Q: A phenylalanine sits on a loop at this site on Prp, the ribosomal processing cysteine protease of Catenibacterium. The target reads: MTHVDVVYHAGQIQSIKVEGHAGQDEYGKDLACAGISTAVVGIYNMLEAKGFMKDGNLANVESGYSYFEIFNNREDYQIILETLLKILETVEYSYEQYVKINTREV

The starting nanobody reads: QVQLQESGGGLVEAGGSLRLSCLGSGLNDTLNAAGWFRQAPGKEREFVASIIVEIDKTNYADSVKGRFTISRDNAKNTVYLQMSSLKPEDTAVYYCAGIYERTGLVWGQGTQVTVSS

Structure prediction before any mutation:
């Protein structure tokens, strides 16, 4: 099961954590994990190119851990992370039994 | 409510060392990530160092790599910045930030570091 935890502050994304999307032997779960892995790597690369490391934390670990968090927000970071969230929601819709998205406000 | 207080700042000669501490109080909360930032007069606040607690992953600004080390002591609810080989351009107010599971992002009030030549 891939878990996505989204934290909001004042209606804006504070962090996104994605776990459990690494290497699987079950059909359907392999497709969901591949889609999620591609999305998180793409978003990681985009944020890194934007200089996000000066304003937040990025991690992408091959064993299936990805983490995006903001210390100093910018509008472009929000658009990029909202895009990631929409992609993850699309995967969840198609692969409901393999992906769980939880959100909370702090 | 979680509050952060920096300490350990002061005046130090170039080449010297300081250890900054960031003490969390009011906590029944889990620290997920922490960072150190600094702001010199007339300049924008800049990133210094960060740590993602769950995976123990650190990141550093290029200007401080090899000289500064971020660490934490969960038992004392404290995040540290060990600074060595200090230069006059490291002179700034240093701020800690913590991201807590229930509270979210919290900033400290800052501690002054002044490096004399």
């Amino acid at each position: 099961m891939t878990h996505v935890d989204v934290v909001y502050h004042a209606g804006q994304i504070q962090s996104i954590k994605v776990e459990g999307h690494a290497g699987q032997d079950e059909y359907g779960k392999d497709l969901a994990c591949a889609g999620i892995s591609t999305a998180v790597v793409g978003i990681y690369n985009m944020l890194e190119a934007k200089g996000f490391m000066k304003d937040g934390n990025l991690a992408n670990v091959e064993s299936g851990y990805s983490y995006f968090e903001i210390f100093n927000n910018r509008e472009d970071y929000q658009i990029i992370l909202e895009t990631l969230l929409k992609i993850l929601e699309t995967v969840e819709y198609s692969y409901e039994q393999y992906v769980k998205i939880n959100t909370r406000e702090v | 409510q979680v509050q952060l207080q920096e300490s350990g700042g002061g005046l130090v000669e170039a080449g010297g060392s300081l250890r900054l501490s960031c003490l969390g109080s009011g906590l029944n909360d889990t620290l997920n990530a922490a960072g150190w930032f600094r702001q010199a007069p007339g300049k924008e606040r800049e990133f210094v160092a960060s740590i993602i607690v769950e995976i123990d992953k650190t990141n550093y600004a290029d200007s401080v790599k090899g000289r500064f080390t971020i660490s934490r002591d969960n038992a004392k609810n404290t995040v540290y910045l060990q600074m060595s080989s200090l230069k006059p351009e490291d002179t700034a107010v240093y701020y800690c930030a913590g991201i807590y599971e229930r509270t979210g992002l919290v900033w400290g009030q800052g501690t002054q570091v002044t490096v004399s030549s």

How do they meet?

A: Every structure and binding effect here is computed, and none is measured. Numbering is sequential along each chain, without an antibody scheme. That phenylalanine, target Phe71, lies among binder Phe37, Ala97, Ile99, Leu105 and Trp107. The binder's CDR2 loop covers target Asn57, Tyr65 and Tyr67, while its Glu54 and Glu101 pair with target Lys17 and Arg104.

Q: Each step alters the template, the best binder so far. What comes of alanine 33 to serine and alanine 34 to methionine, in CDR1?

A: The variant is predicted to bind more tightly and becomes the template. Ser33 stays small but adds a hydrogen bond to target Glu69, and binder Glu54 gains one to target Tyr65. Met34 only grazes target Phe71. The new bonds may help, though neither replacement is isolated.

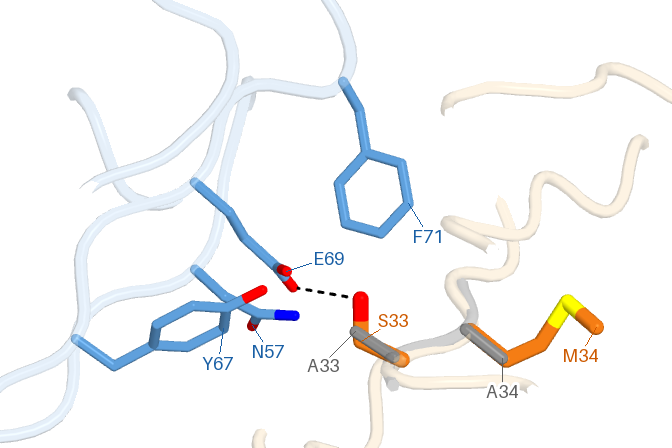
Alanine 33 to serine and alanine 34 to methionine, old side chains gray and new orange, with target Asn57, Tyr67, Glu69 and Phe71 in blue. These views use one predicted model apiece and draw its polar contacts as dashes; some don't hold up in repeat predictions, and the text doesn't count them.

Q: And glycine 35 to methionine, isoleucine 52 to leucine and glycine 104 to isoleucine, one in each CDR?

A: This design is predicted to bind more weakly. Met35 and Ile104 add packing that the glycines lack, but Leu52 loses target Asn57, and binder Trp107 leaves target Phe71. Bulk at 35 may displace an existing partner of that ring.

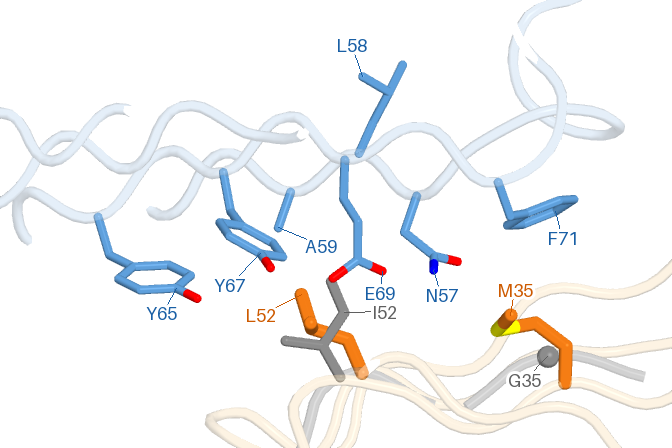
Isoleucine 52 to leucine and glycine 35 to methionine, near target Asn57, Tyr67 and Phe71.

Q: What about serine 33 to phenylalanine, with isoleucine 55 to asparagine in CDR2?

A: Predicted binding is far weaker. No reliable pose emerges, so the new contacts are unknown. The step removes a hydroxyl bonded to target Glu69 and a hydrophobic partner of target Tyr65.

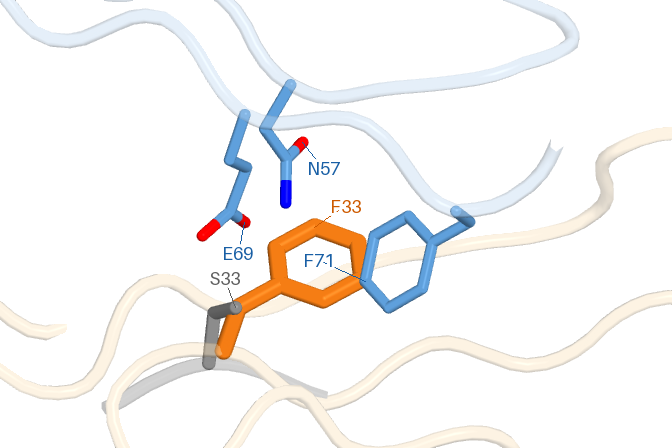
Serine 33 to phenylalanine, overlaid on the template's pose, with target Asn57, Glu69 and Phe71.

Q: Methionine 34 to alanine, asparagine 59 to serine in CDR2, and arginine 102 to asparagine in CDR3?

A: The result is predicted to bind more tightly, and all three carry forward. Ser59 merely brushes target Met53, where asparagine packs, and the other two positions stay marginal. The contacts do not explain the gain.

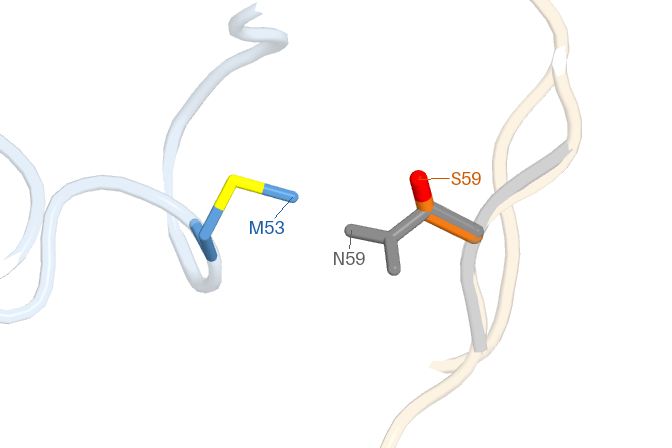
Asparagine 59 to serine, beside target Met53.

Q: How do serine 50 to threonine in CDR2 and alanine 97 to serine in CDR3 fare?

A: Predicted binding is about unchanged, so the template stays. Thr50 keeps the hydrogen bond to target Asn57 and adds packing there, while Ser97 rests against target Phe71 as alanine does.

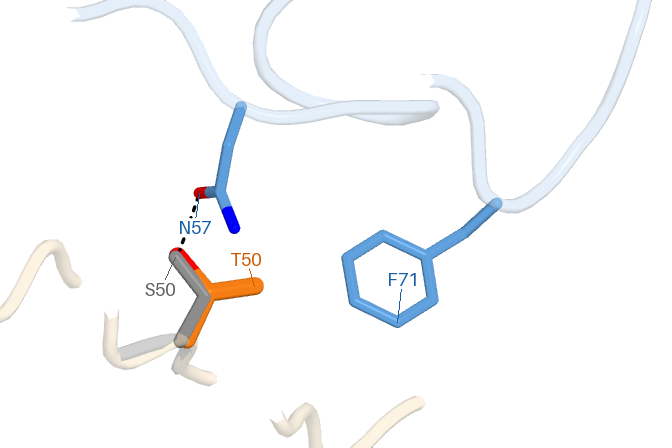
Serine 50 to threonine, with target Asn57 and Phe71.

Q: Glycine 35 to leucine, together with isoleucine 52 to leucine?

A: That variant is predicted to bind much more weakly. Leu35 and binder Phe47 reach target Phe71, but binder Ala97 and Trp107 lose it, suggesting crowding. Leu52 again gives up target Asn57, and binder Glu54 loses its hydrogen bond to target Tyr65.

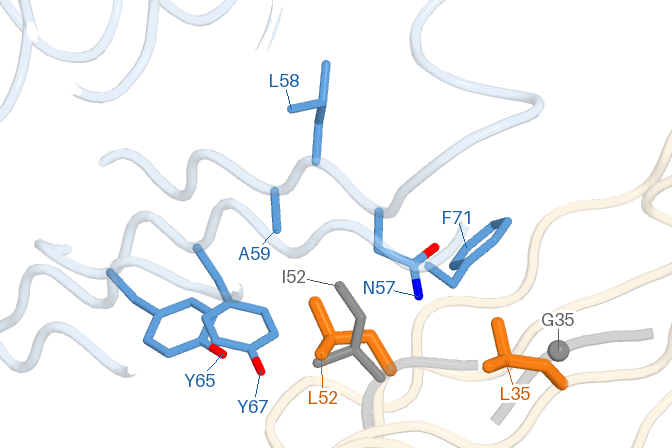
Isoleucine 52 to leucine and glycine 35 to leucine, near target Asn57, Tyr67 and Phe71.

Q: What follows from glutamate 54 to histidine in CDR2, serine 59 to threonine and asparagine 102 to phenylalanine?

A: Weaker binding is predicted. His54 holds target Tyr65 and removes a like-charge pairing with target Glu19, but forfeits the salt bridge to target Lys17. That loss may outweigh Thr59's new packing against target Met53. Phe102 makes little contact.

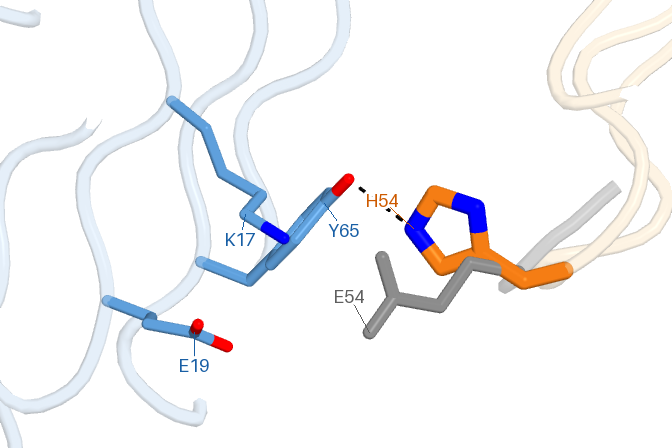
Glutamate 54 to histidine, with target Lys17, Glu19 and Tyr65.

Q: Alanine 34 to valine, isoleucine 55 to tyrosine and, in CDR3, threonine 103 to tryptophan?

A: With these, the nanobody is predicted to bind far more weakly. Tyr55 still meets target Tyr65, but binder Glu54 loses both its bond and its packing there, perhaps displaced by the larger neighbor. Val34 stays peripheral, and Trp103 finds no lasting partner.

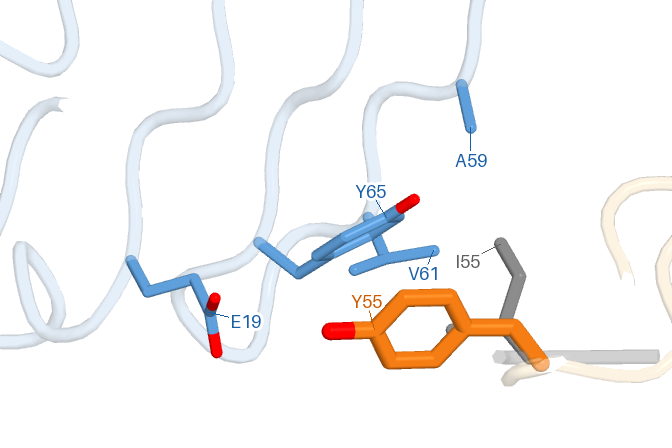
Isoleucine 55 to tyrosine, among target Glu19, Ala59, Val61 and Tyr65.

Q: And glycine 35 to tyrosine with glycine 104 to lysine?

A: The prediction is much weaker binding. Tyr35 bonds to target Glu69 and lies against target Phe71, and Lys104 reaches target His9. However, binder Ala97 and Ile99 come off that phenylalanine, and binder Phe47 off target Lys54. New contacts seem to come at the expense of established ones.

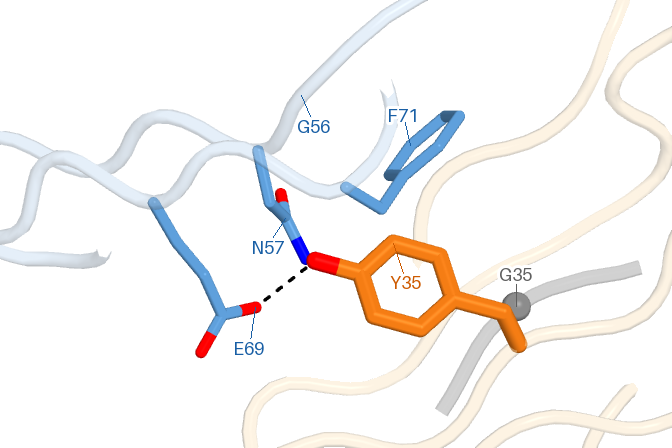
Glycine 35 to tyrosine, near target Asn57, Glu69 and Phe71.

Q: Serine 33 to glutamate, isoleucine 52 to threonine and glutamate 54 to glutamine?

A: This combination is predicted to bind far more weakly, with no dependable pose. Plausibly, Glu33 repels target Glu69, Thr52 offers target Tyr67 less hydrophobic surface, and neutral Gln54 gives up the attraction to target Lys17.

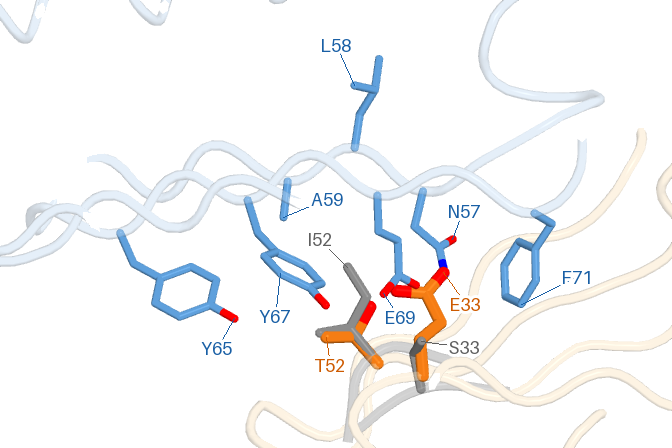
Isoleucine 52 to threonine and serine 33 to glutamate, overlaid on the template's pose, with target Asn57, Tyr67 and Glu69.

Q: What about serine 33 to glycine and serine 59 to aspartate?

A: It is predicted to bind more tightly and becomes the template. Gly33 drops the bond to target Glu69, so that bond appears dispensable. Asp59 packs against target Met53, which serine only brushes. Binder Ile51 gains a backbone hydrogen bond to target Asn57, while binder Ile52 and Lys57 settle against target Leu58 and Ala59, respectively. Together the replacements may let CDR2 sit closer.

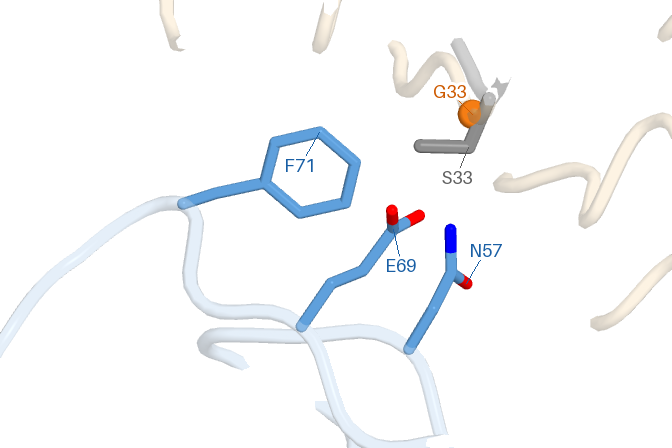
Serine 33 to glycine, with target Asn57, Glu69 and Phe71.

Q: Alanine 34 to isoleucine plus glycine 35 to leucine?

A: Much weaker binding is expected, and the pose is uncertain. Both small residues skim target Phe71 in the template, so two branched chains may not fit.

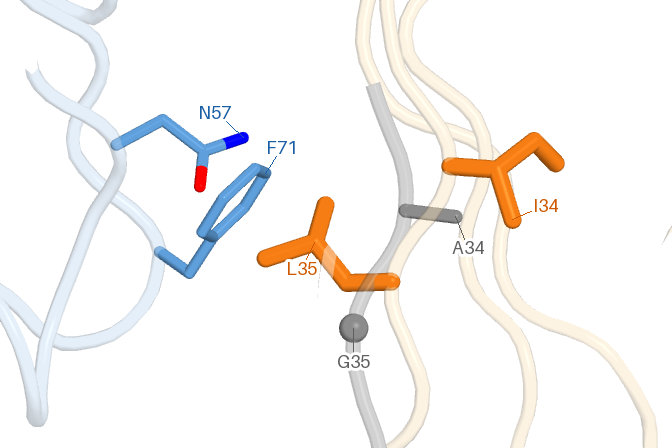
Glycine 35 to leucine and alanine 34 to isoleucine, beside target Asn57 and Phe71.

Q: How about asparagine 32 to tyrosine in CDR1, alanine 34 to valine and isoleucine 99 to tryptophan in CDR3?

A: This one is predicted to bind far more weakly. Trp99 keeps isoleucine's partners and adds target Gln14 and a backbone bond to target Ile70, yet binder Glu101 loses its salt bridge to target Arg104. The large ring may shift CDR3. Tyr32 and Val34 touch only lightly.

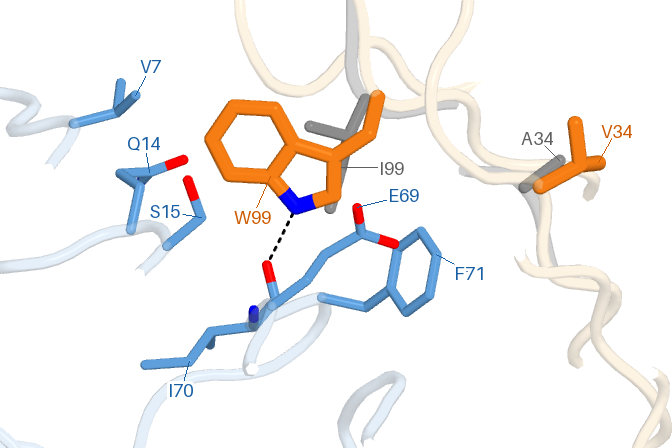
Isoleucine 99 to tryptophan and alanine 34 to valine, near target Gln14, Glu69, Ile70 and Phe71.

Q: Lysine 57 to threonine in CDR2, with glycine 104 to isoleucine?

A: Predicted binding weakens sharply, leaving no trustworthy pose. Threonine is probably too short to reproduce lysine's bond to the backbone of target Leu58, though added bulk at binder position 104 could also matter.

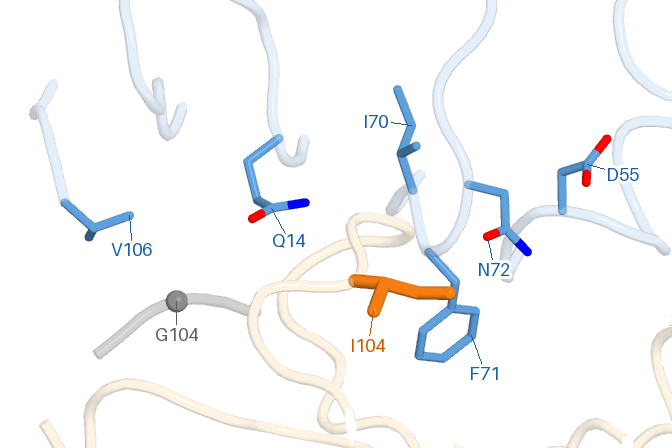
Glycine 104 to isoleucine, overlaid on the template's pose, with target Gln14, Phe71 and Val106.

Q: Serine 50 to proline, isoleucine 52 to valine and isoleucine 99 to leucine?

A: The design is predicted to bind much more weakly. Pro50 touches target Asn57 but has no hydroxyl to bond with it. Val52 trades target Leu58 for Ala59, Leu99 trades target Phe71 for Gln14, and binder Trp107 loses target Asn72. Any of these could contribute.

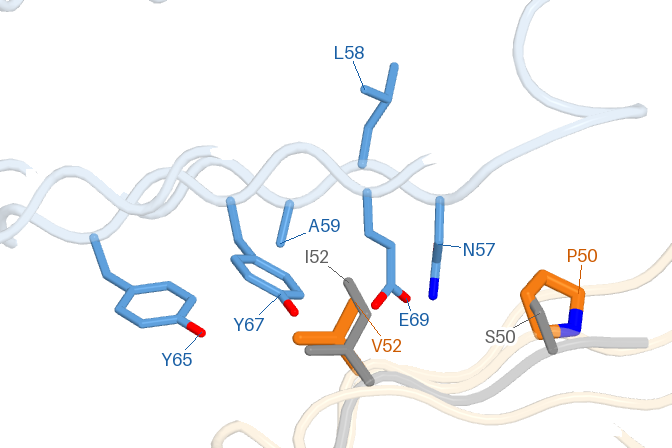
Isoleucine 52 to valine and serine 50 to proline, near target Asn57, Leu58, Ala59 and Tyr67.

Q: What of asparagine 32 to phenylalanine and isoleucine 52 to glutamate?

A: Far weaker binding is predicted, without a credible pose. Glu52 puts a charge where isoleucine nestles against target Asn57, Leu58 and Tyr67, which is probably costly. Phe32 adds bulk at a position with little contact.

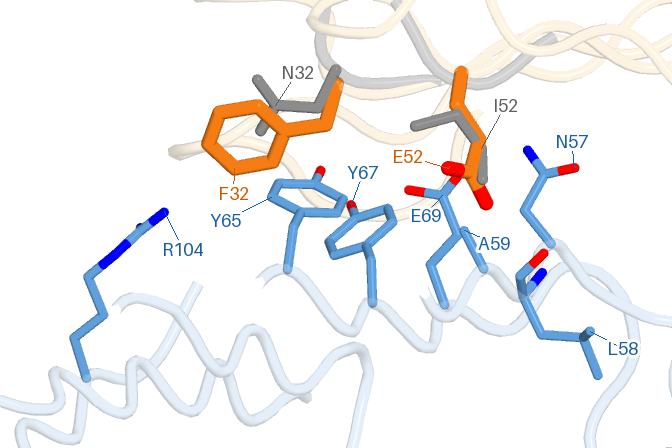
Isoleucine 52 to glutamate and asparagine 32 to phenylalanine, overlaid on the template's pose, with target Leu58, Tyr67 and Glu69.

Q: Asparagine 32 to isoleucine, with leucine 105 to proline in CDR3?

A: This too is predicted to bind far more weakly, and its placement is unresolved. Binder Leu105 covers target Phe71 and bonds through its backbone to target Gln14. Proline, rigid and lacking an amide hydrogen, could disrupt both.

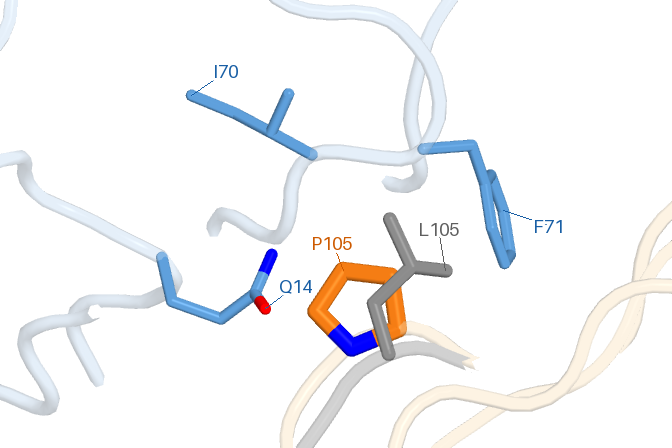
Leucine 105 to proline, overlaid on the template's pose, with target Gln14, Ile70 and Phe71.

Q: And isoleucine 52 to methionine with glutamate 54 to asparagine?

A: The variant is predicted to bind more weakly. Met52 keeps isoleucine's contacts and picks up target Ala59, which binder Lys57 loses. Asn54 still bonds to target Tyr65 but lacks the packing there and the salt bridge to target Lys17, a likely cost.

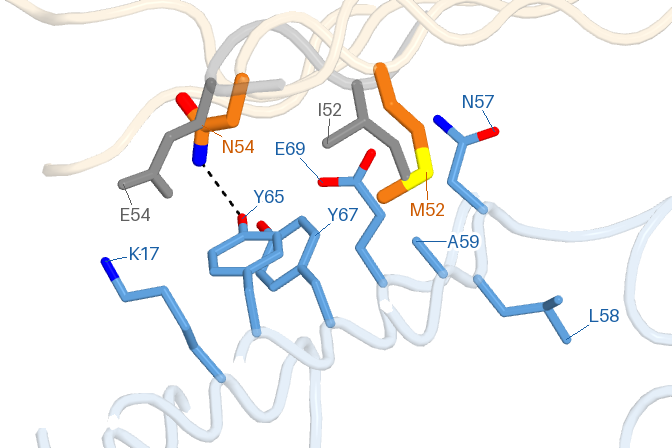
Isoleucine 52 to methionine and glutamate 54 to asparagine, near target Lys17, Ala59, Tyr65 and Tyr67.

Q: Which design is best overall?

A: The template carrying alanine 33 to glycine, asparagine 59 to aspartate and arginine 102 to asparagine relative to the start. It is predicted to bind far more tightly than the starting nanobody, with a confidently modelled interface: QVQLQESGGGLVEAGGSLRLSCLGSGLNDTLNGAGWFRQAPGKEREFVASIIVEIDKTDYADSVKGRFTISRDNAKNTVYLQMSSLKPEDTAVYYCAGIYENTGLVWGQGTQVTVSS

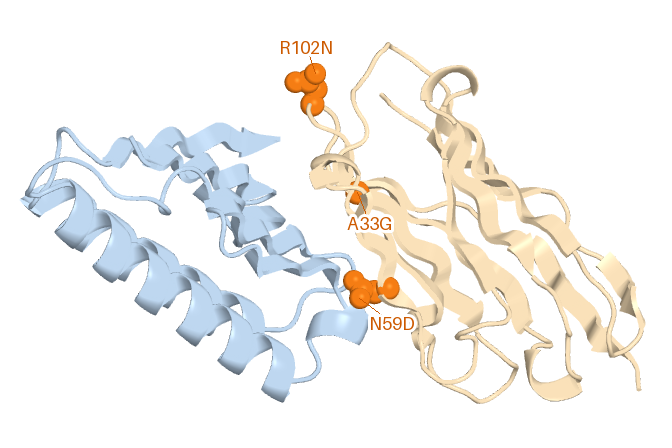
The final complex, target pale blue and binder pale orange, with side chains that differ from the start as orange spheres.

Q: What does this target want from a binder?

A: The predictions favor a hydrophobic cradle for target Phe71, built from binder Phe37, Ala97, Ile99, Leu105 and Trp107. In CDR2 they favor a small hydroxyl at 50 for target Asn57, isoleucines at 52 and 55 against the target's tyrosines, lysine at 57 reaching the target backbone, and Asp59 beside target Met53. Binder glutamates at 54 and 101 supply the salt bridges.

They also favor small residues at binder positions 33, 35 and 104, and disfavor proline at 50 or 105 and polar side chains at 52. Because the replacements come in groups, each of these preferences is an inference. The recurring caution is to avoid bulk that gains a contact by dislodging others.